User: Which surface of peptide deformylase from Pseudomonadota does this nanobody cover?

Target: MALRPIARMGAEVLKDRAAEIGDFTDPALGTLIDDMVETMFAANGVGLAAPQIFAPYRVVVFFVPAARNNGVEVPLTVMINPEINPTGPDKHSDWEACLSVPGLTGMVPRWTHIRYSWQDIRGHRHEREATDFHARVVQHECDHLDGKLYPMQMTDLTTLSYVETLKAEAMARGEELDIDEEGEPVAAHSLGSGDGSTAVDITRGDVEADRQS

Starting nanobody: QVQLVESGGGLVQAGGSLRLSCAASGRTFRIHAMGWFRQAPGKEREFVAAIFVLSENTYYADSVKGRFTISRDNAKNTVYLQMNSLKPEDTAVYYCAALSASSRSPTSFQDTYWGQGTQVTVSS

Structure prediction before any mutation:
């Protein structure tokens, strides 16, 4: 188990479709998963995809804190060869940040309701339904397996911002922003009414703002 | 705030077996590894065995390989240590440990949680 370097936007491994896992008996798979978990926690992220550590395989690790999921934790999970299907028509835009796009954040539309499936370490298939932040995390991480970073999914590029700058602008307006355990702004997803500016809720942004959501 | 509760210790004759259990409760979602350490009188605490939650990779001290087996109950956040072919030198207090990632500081990587320990005594 080791900390691994994190690939940044521009790296070729982040642009390709990652390969499926076919041999669940290979001990290198367990080593990859352990390294991904260690790297994710050291970076204070909630999710990590294998291409982000230069491993071009369809493997994701993630968890969802209870504070972001209506008091219900989603436990630490490894997803091998995941698949996602939306289960409703609605999308909602909210702030995302990515360890591969350090220092930046942006508003990203995601399906609010999904069903996703994955194989566990033994190759057996599981399924979950997810809503809102849980659904957002799964969609964000699985995009890495298809060579997509969150800026590519944005529809309003004027929201792509340095977290430090959003924090400074909010302070200049006398506003406070709530920052979650992962360093992402949280109040913006409750303030969609009538205004294109969403800088209001980032008063405590710091290096944690470059963690995945 | 993770609590660890060990059980299963006791007195056993050399060559015998015991099974230790450790149940984790509280904020367990950041636990990524669990394991066992032991401390004999007059000695430093030493590593015995560990299991990683997602990979299920297991690790053993050389002194126990082939005799001890660590396992985990996926549903209960509980690890077990099956100890076979016990020797007098296995006599120690056995401590359960859990590794959980810290989210509070950029310089703090992991928190370690410890149980209170369970006595294992192997008589000749």
């Amino acid at each position: 188990m080791a900390l691994r370097p994190i690939a940044r936007m521009g790296a070729e491994v982040l642009k390709d479709r990652a390969a499926e896992i076919g041999d669940f008996t290979d001990p290198a798979l367990g080593t990859l998963i352990d390294d991904m978990v260690e790297t994710m926690f050291a970076a204070n992220g909630v999710g990590l995809a294998a291409p982000q550590i230069f491993a071009p395989y369809r493997v994701v690790v993630f968890f969802v804190p209870a504070a972001r999921n209506n008091g219900v934790e989603v436990p630490l999970t490894v997803m091998i060869n995941p698949e996602i299907n939306p289960t409703g028509p609605d999308k909602h835009s909210d702030w995302e940040a990515c360890l591969s796009v350090p220092g930046l954040t942006g508003m990203v539309p995601r399906w609010t309701h999904i069903r996703y499936s994955w194989q566990d370490i033994r190759g057996h298939r599981h399924e979950r339904e997810a809503t809102d932040f849980h659904a957002r995390v799964v969609q964000h991480e699985c995009d890495h397996l298809d060579g997509k970073l969150y800026p590519m999914q944005m529809t309003d590029l004027t929201t792509l911002s340095y977290v430090e700058t959003l924090k400074a602008e909010a302070m200049a307006r006398g506003e406070e922003l709530d920052i979650d355990e992962e360093g992402e702004p949280v109040a913006a997803h409750s303030l969609g009414s009538g205004d294109g500016s969403t800088a209001v809720d980032i008063t405590r942004g710091d290096v944690e703002a470059d963690r995945q959501s | 705030q993770v609590q660890l509760v060990e059980s299963g210790g006791g007195l056993v004759q050399a060559g015998g077996s015991l099974r230790l259990s450790c149940a984790a409760s509280g904020r367990t979602f950041r636990i990524h590894a669990m394991g066992w350490f032991r401390q004999a009188p007059g000695k430093e605490r030493e590593f015995v065995a560990a299991i990683f939650v997602l990979s299920e990779n297991t690790y053993y001290a050389d002194s126990v390989k082939g005799r001890f087996t660590i396992s985990r109950d996926n549903a209960k956040n509980t690890v077990y240590l099956q100890m076979n072919s016990l020797k007098p030198e296995d006599t120690a207090v056995y401590y359960c440990a859990a590794l959980s990632a810290s989210s509070r500081s950029p310089t703090s990587f992991q928190d370690t949680y410890w149980g209170q320990g369970t006595q294992v005594t192997v008589s000749s």

Reply: It covers the target helix from Gly30 to Ala42 and neighbouring strands and loops, including Phe63 and Leu76 to Val78. The binder's CDR2 sits around target Asp34, while CDR1 and CDR3 meet at target Phe41. All structures and outcomes here are computed predictions, not laboratory measurements. Numbering is sequential along each chain, not by an antibody scheme.

User: Call the best binder so far the parent sequence. How does affinity change with asparagine 57 to tyrosine?

Reply: Predicted affinity falls sharply. Binder Asn57 hydrogen-bonds to target Asp34, and a bulky ring may not fit there. The candidate has no reliable pose to confirm this.

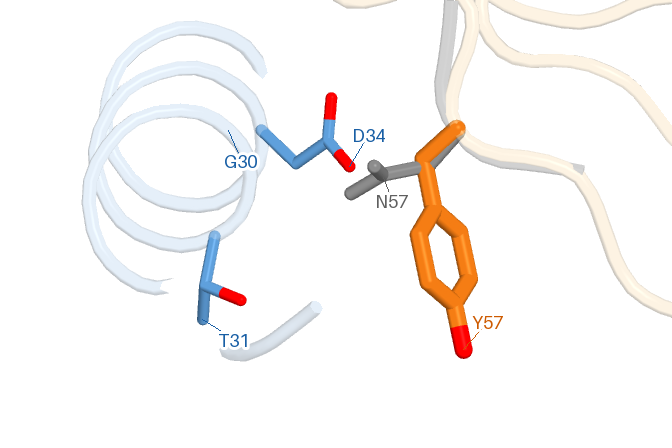
Asparagine 57 to tyrosine, overlaid on the parent's pose, with the old side chain gray, the new one orange, and target Gly30, Thr31 and Asp34 blue. These views use one predicted model apiece and draw its polar contacts as dashes; the text counts only contacts that most of the models share.

User: Does phenylalanine 52 to valine, with glutamine 110 to aspartate, make a stronger binder?

Reply: No, it is predicted to be weaker. In the parent, Phe52 rests against target Met1 and Asp34, and Gln110 grazes target Glu38. Lost packing or charge repulsion could be responsible, but the substitutions come together and the candidate's placement is uncertain.

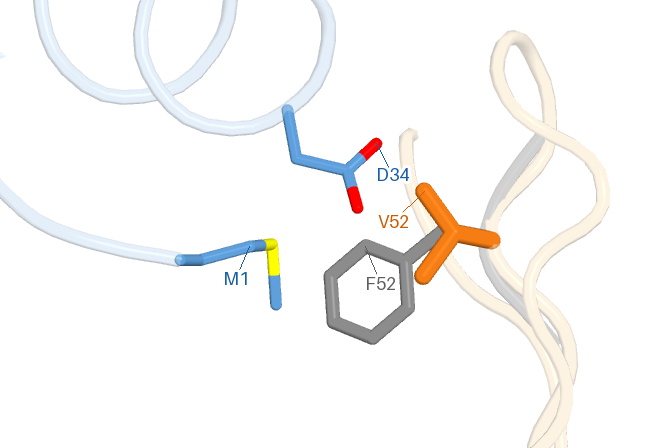
Phenylalanine 52 to valine, beside target Met1 and Asp34.

User: State how alanine 101 to glycine, with serine 103 to arginine, alters the interaction.

Reply: The predicted interaction is greatly enhanced, and this becomes the parent sequence. In CDR3, Gly101 gives up most of alanine's contact with target Phe41. Binder Ser103 only brushes target Asn44 and Glu181, whereas Arg103 forms a salt bridge with target Asp210. That pairing plausibly helps, though neither substitution is tested alone.

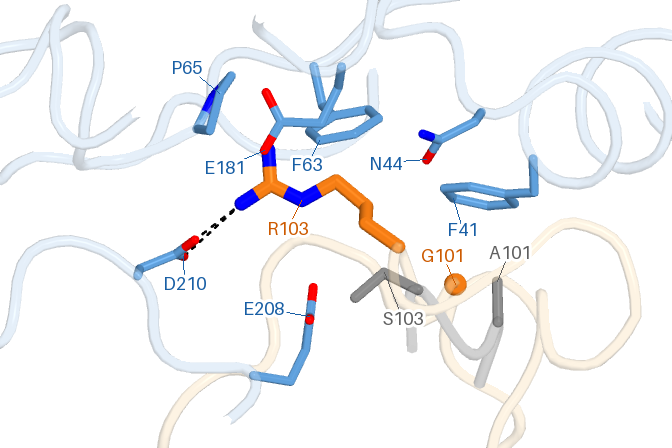
Alanine 101 to glycine and serine 103 to arginine, with target Phe41, Asn44, Glu181 and Asp210.

User: How does asparagine 57 to aspartate alter recognition of the target?

Reply: Predicted recognition worsens. The hydrogen bond to target Asp34 gives way to two neighbouring negative charges. Together with the tyrosine result, this suggests a need for a compact, neutral hydrogen-bond donor.

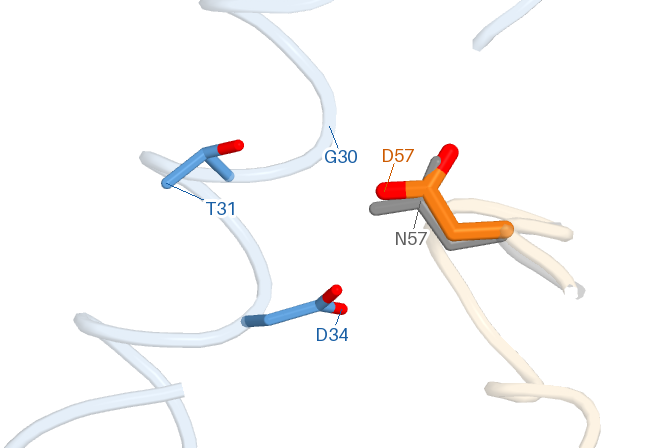
Asparagine 57 to aspartate, near target Gly30, Thr31 and Asp34.

User: Is arginine 30 to phenylalanine, with serine 105 to tyrosine, an improvement?

Reply: No, it is a predicted step backward. Binder Arg30 lies against target Phe41 and Phe63, but Phe30 keeps only Phe63. Neither residue at binder position 105 makes a lasting contact. The pose moves, and binder Phe29 gains target Val74 but loses its backbone hydrogen bond to target Leu76. Binder His32 and Phe109 also leave target Met1 and Phe41, respectively. The blame cannot be divided between the substitutions.

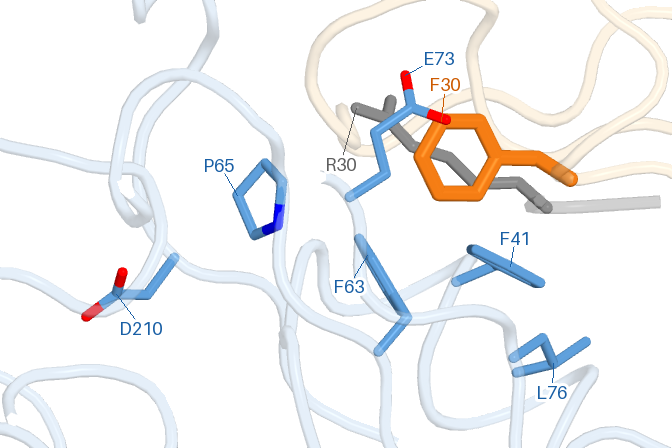
Arginine 30 to phenylalanine, with target Phe41, Phe63 and Leu76.

User: Would phenylalanine 29 to arginine bind better or worse?

Reply: Worse than the parent, as modelled. Phe29 in CDR1 contacts target Glu73 and Pro75 and makes the backbone bond to Leu76. Arginine keeps only Glu73, the binder shifts, and its His32 leaves target Met1. The ring may hold the loop where the backbones can pair.

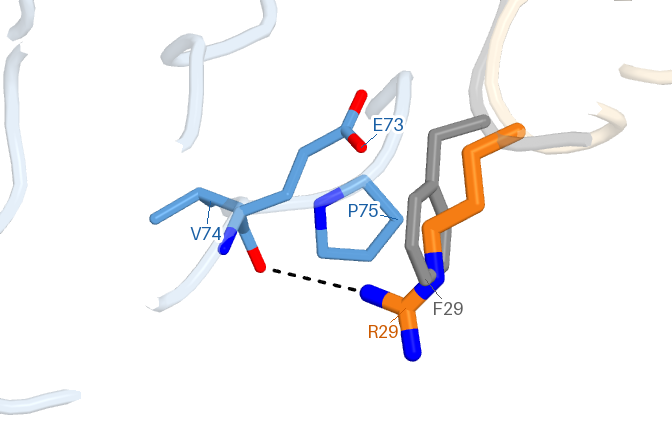
Phenylalanine 29 to arginine, beside target Glu73, Val74 and Pro75.

User: Describe the change in affinity from histidine 32 to asparagine.

Reply: Predicted affinity rises, and the substitution joins the parent sequence. Binder Asn32 keeps histidine's contacts with target Val37 and Phe41 but drops Met1, while binder Gln110 now reaches Phe41. The smaller side chain may let CDR1 and CDR3 close around that ring.

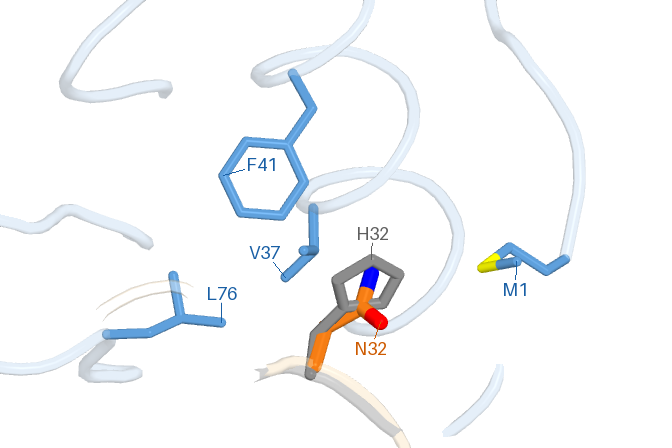
Histidine 32 to asparagine, among target Met1, Val37, Phe41 and Leu76.

User: Is the arginine 30 to lysine candidate a stronger binder?

Reply: Yes, it is predicted to be stronger and becomes the parent sequence. Lysine keeps the positive charge and the packing against target Phe41 and Phe63. Nearby, binder Arg27 gains a salt bridge to target Glu73, so the benefit may be indirect.

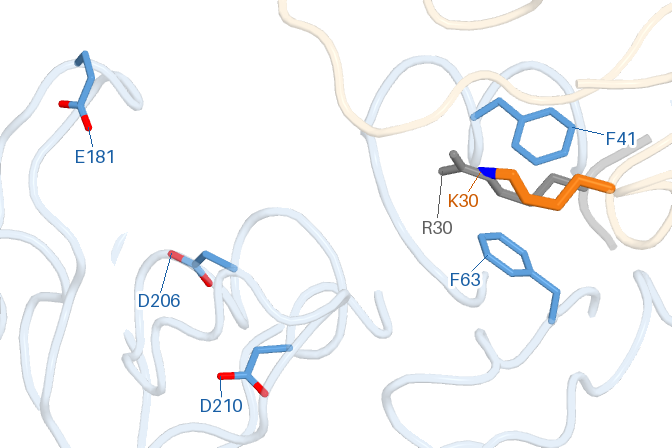
Arginine 30 to lysine, with target Phe41, Phe63 and Glu181.

User: State how serine 55 to arginine affects the interaction.

Reply: The predicted interaction is greatly diminished. Binder Ser55 nestles against target Gly30 and Ile33 and hydrogen-bonds to Asp34. Arginine is probably too large to sit so close to the helix, although no dependable pose emerges.

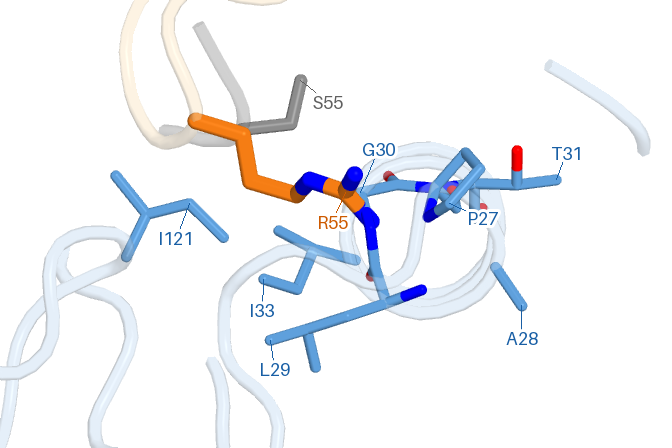
Serine 55 to arginine, overlaid on the parent's pose near target Gly30, Thr31 and Ile33.

User: How does phenylalanine 29 to lysine alter recognition?

Reply: Modelled recognition worsens markedly. Lysine retains target Phe63, Pro65 and Glu73 and adds a salt bridge to Glu182, but loses Pro75 and the Leu76 backbone bond. Binder Arg27 loses its salt bridge, and binder Phe109 leaves target Glu38 and Phe41. The new charge pair apparently cannot repay these losses.

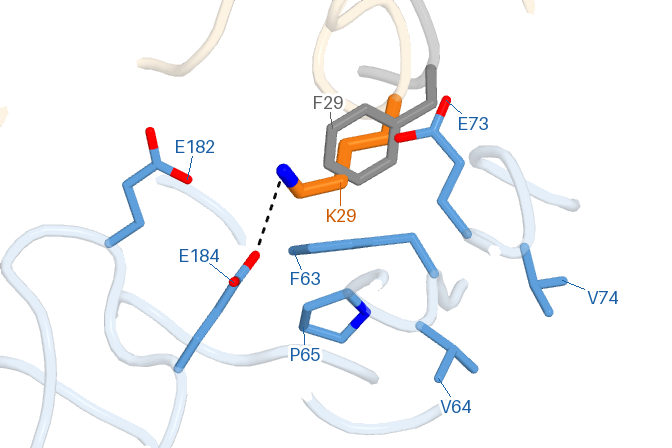
Phenylalanine 29 to lysine, with target Phe63, Pro65, Glu73 and Glu182.

User: Is phenylalanine 29 to histidine an improvement on the parent sequence?

Reply: No, the prediction is a large step backward. Histidine keeps target Phe63 and hydrogen-bonds to Glu73, but loses both prolines and the Leu76 bond. The binder shifts: its Ser102 meets target Ala42, its Glu56 leaves target Ile121, and its Phe109 leaves target Glu38 and Phe41. A smaller, polar ring seems a poor match for this largely nonpolar patch.

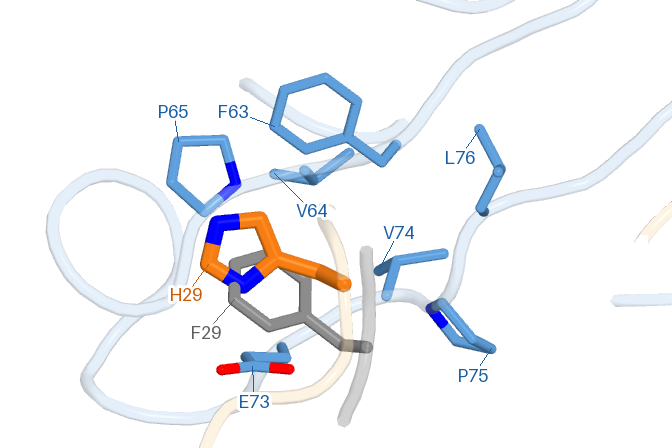
Phenylalanine 29 to histidine, with target Phe63, Pro65, Glu73, Pro75 and Leu76.

User: Would isoleucine 31 to threonine, with arginine 104 to tyrosine, bind better or worse?

Reply: Far worse, by prediction. Binder position 31 only skims target Leu76 either way, while position 104 trades target Val207 for Met1 and Glu38. The pose changes, costing the binder its Arg27 salt bridge and its Phe109 contacts with target Glu38 and Phe41. Tyrosine may pull CDR3 out of place, but threonine could also contribute.

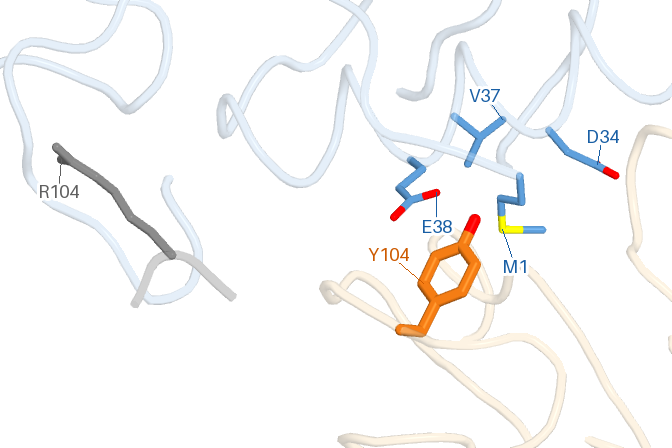
Arginine 104 to tyrosine, with the parent overlaid on the new pose near target Met1 and Glu38.

User: Describe the change in affinity from isoleucine 31 to valine.

Reply: Predicted affinity falls. Both side chains make only glancing contact with target Leu76, so the contacts do not explain the loss.

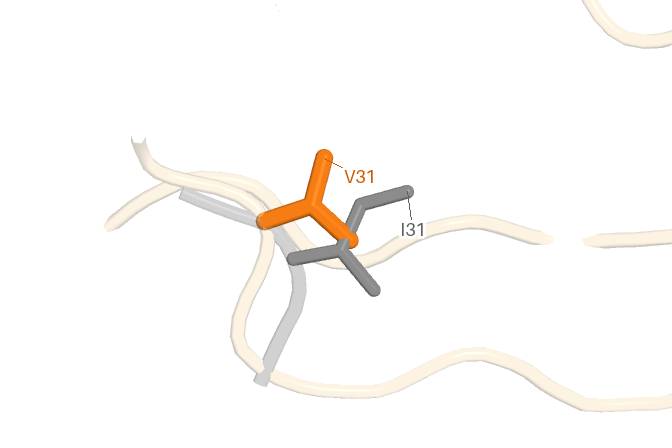
Isoleucine 31 to valine, with no target residue near enough to draw.

User: Does lysine 30 to arginine, with phenylalanine 52 to methionine, make a stronger binder?

Reply: No, it is expected to be weaker. Binder position 30 keeps target Phe41 and Phe63, and position 52 keeps target Met1 and Asp34. Binder Arg103 gains target Glu181, but binder Arg27 loses its bridge to target Glu73. Undoing the earlier lysine gain could explain this, leaving methionine's own effect unknown.

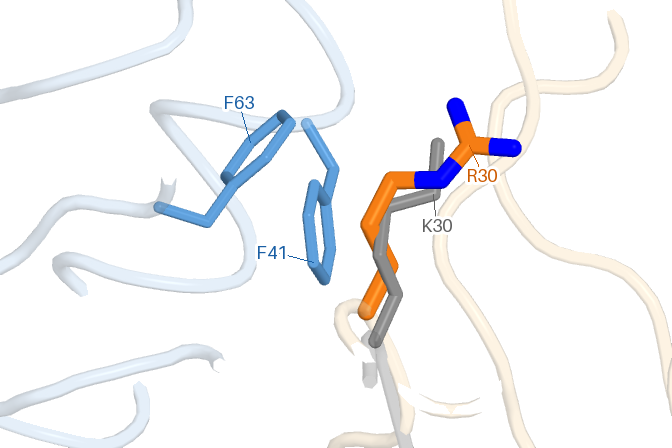
Lysine 30 to arginine, beside target Phe41 and Phe63.

User: State how leucine 54 to glutamine alters the interaction.

Reply: The computed interaction is severely diminished. Leu54 in CDR2 fits among target Ile33, Leu76, Thr77 and Val78. A polar amide probably suits this mostly hydrophobic site poorly, though the candidate cannot be placed with confidence.

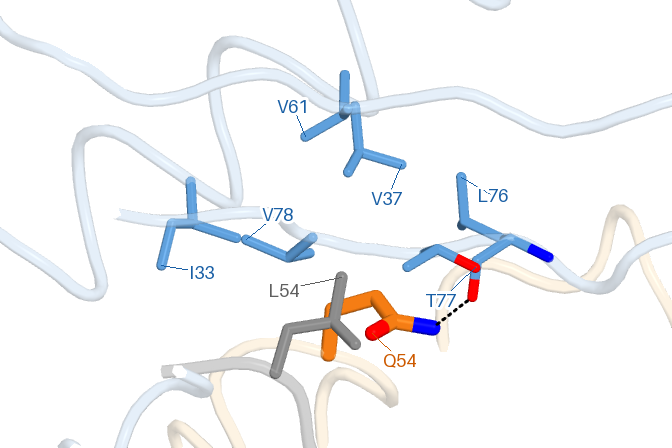
Leucine 54 to glutamine, among target Ile33, Leu76, Thr77 and Val78.

User: How does phenylalanine 29 to valine change recognition?

Reply: Predicted recognition worsens greatly. Valine keeps target Phe63 and Glu73 but loses the prolines and the Leu76 bond. As the binder shifts, its Arg103 meets target Met1, its Arg27 bridge breaks, and its Phe109 leaves target Glu38 and Phe41. Hydrophobicity alone seems insufficient without phenylalanine's size and shape.

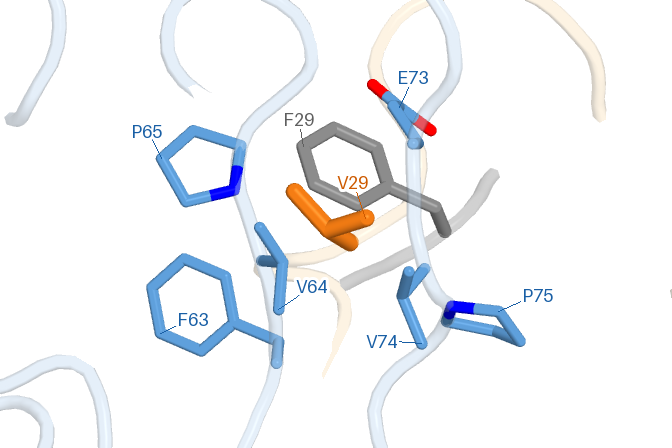
Phenylalanine 29 to valine, with target Phe63, Pro65, Glu73 and Pro75.

User: Is phenylalanine 52 to arginine an improvement?

Reply: No, it is a predicted step backward. Arginine keeps the contacts with target Met1 and Asp34 and adds salt bridges to Asp34 and Glu38, but the pose moves. That movement, or the cost of stripping water from the charges, may outweigh the new pairs.

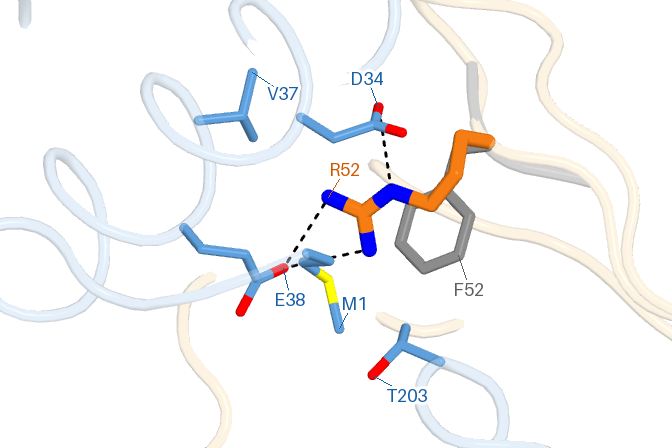
Phenylalanine 52 to arginine, with the parent overlaid on the new pose near target Met1, Asp34 and Glu38.

User: Which candidate is best overall?

Reply: The best predicted binder is: QVQLVESGGGLVQAGGSLRLSCAASGRTFKINAMGWFRQAPGKEREFVAAIFVLSENTYYADSVKGRFTISRDNAKNTVYLQMNSLKPEDTAVYYCAALSGSRRSPTSFQDTYWGQGTQVTVSS

It carries arginine 30 to lysine, histidine 32 to asparagine, alanine 101 to glycine and serine 103 to arginine. Its interface is confidently modelled, and it is predicted to bind far better than the starting nanobody.

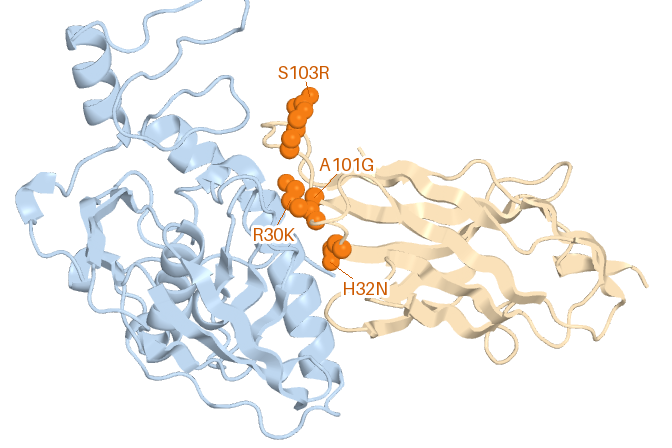
The whole final complex, with the target pale blue, the binder pale orange and the substituted side chains as orange spheres.

User: What does this target want from a binder?

Reply: In CDR1, the predictions favor phenylalanine at 29, since every replacement tried loses target Pro75 and the backbone bond to Leu76. They also prefer lysine at 30 and asparagine at 32 against target Phe41, and isoleucine at 31 for unclear reasons.

In CDR2, they favor hydrophobic Phe52 and Leu54, with small, neutral Ser55 and Asn57 hydrogen-bonding to target Asp34. In CDR3, they favor Gly101 and Arg103 as a pair, although the bridge to target Asp210 is absent from the final model. Binder Phe109 and Gln110 help enclose target Phe41, while binder Arg27 and Glu56 pair with target Glu73 and Arg122.

The predictions disfavor bulk at binder positions 55 and 57, negative charge at 57, a polar residue at 54, and trading the ring at 29 or 52 for a charge, even when a new salt bridge forms.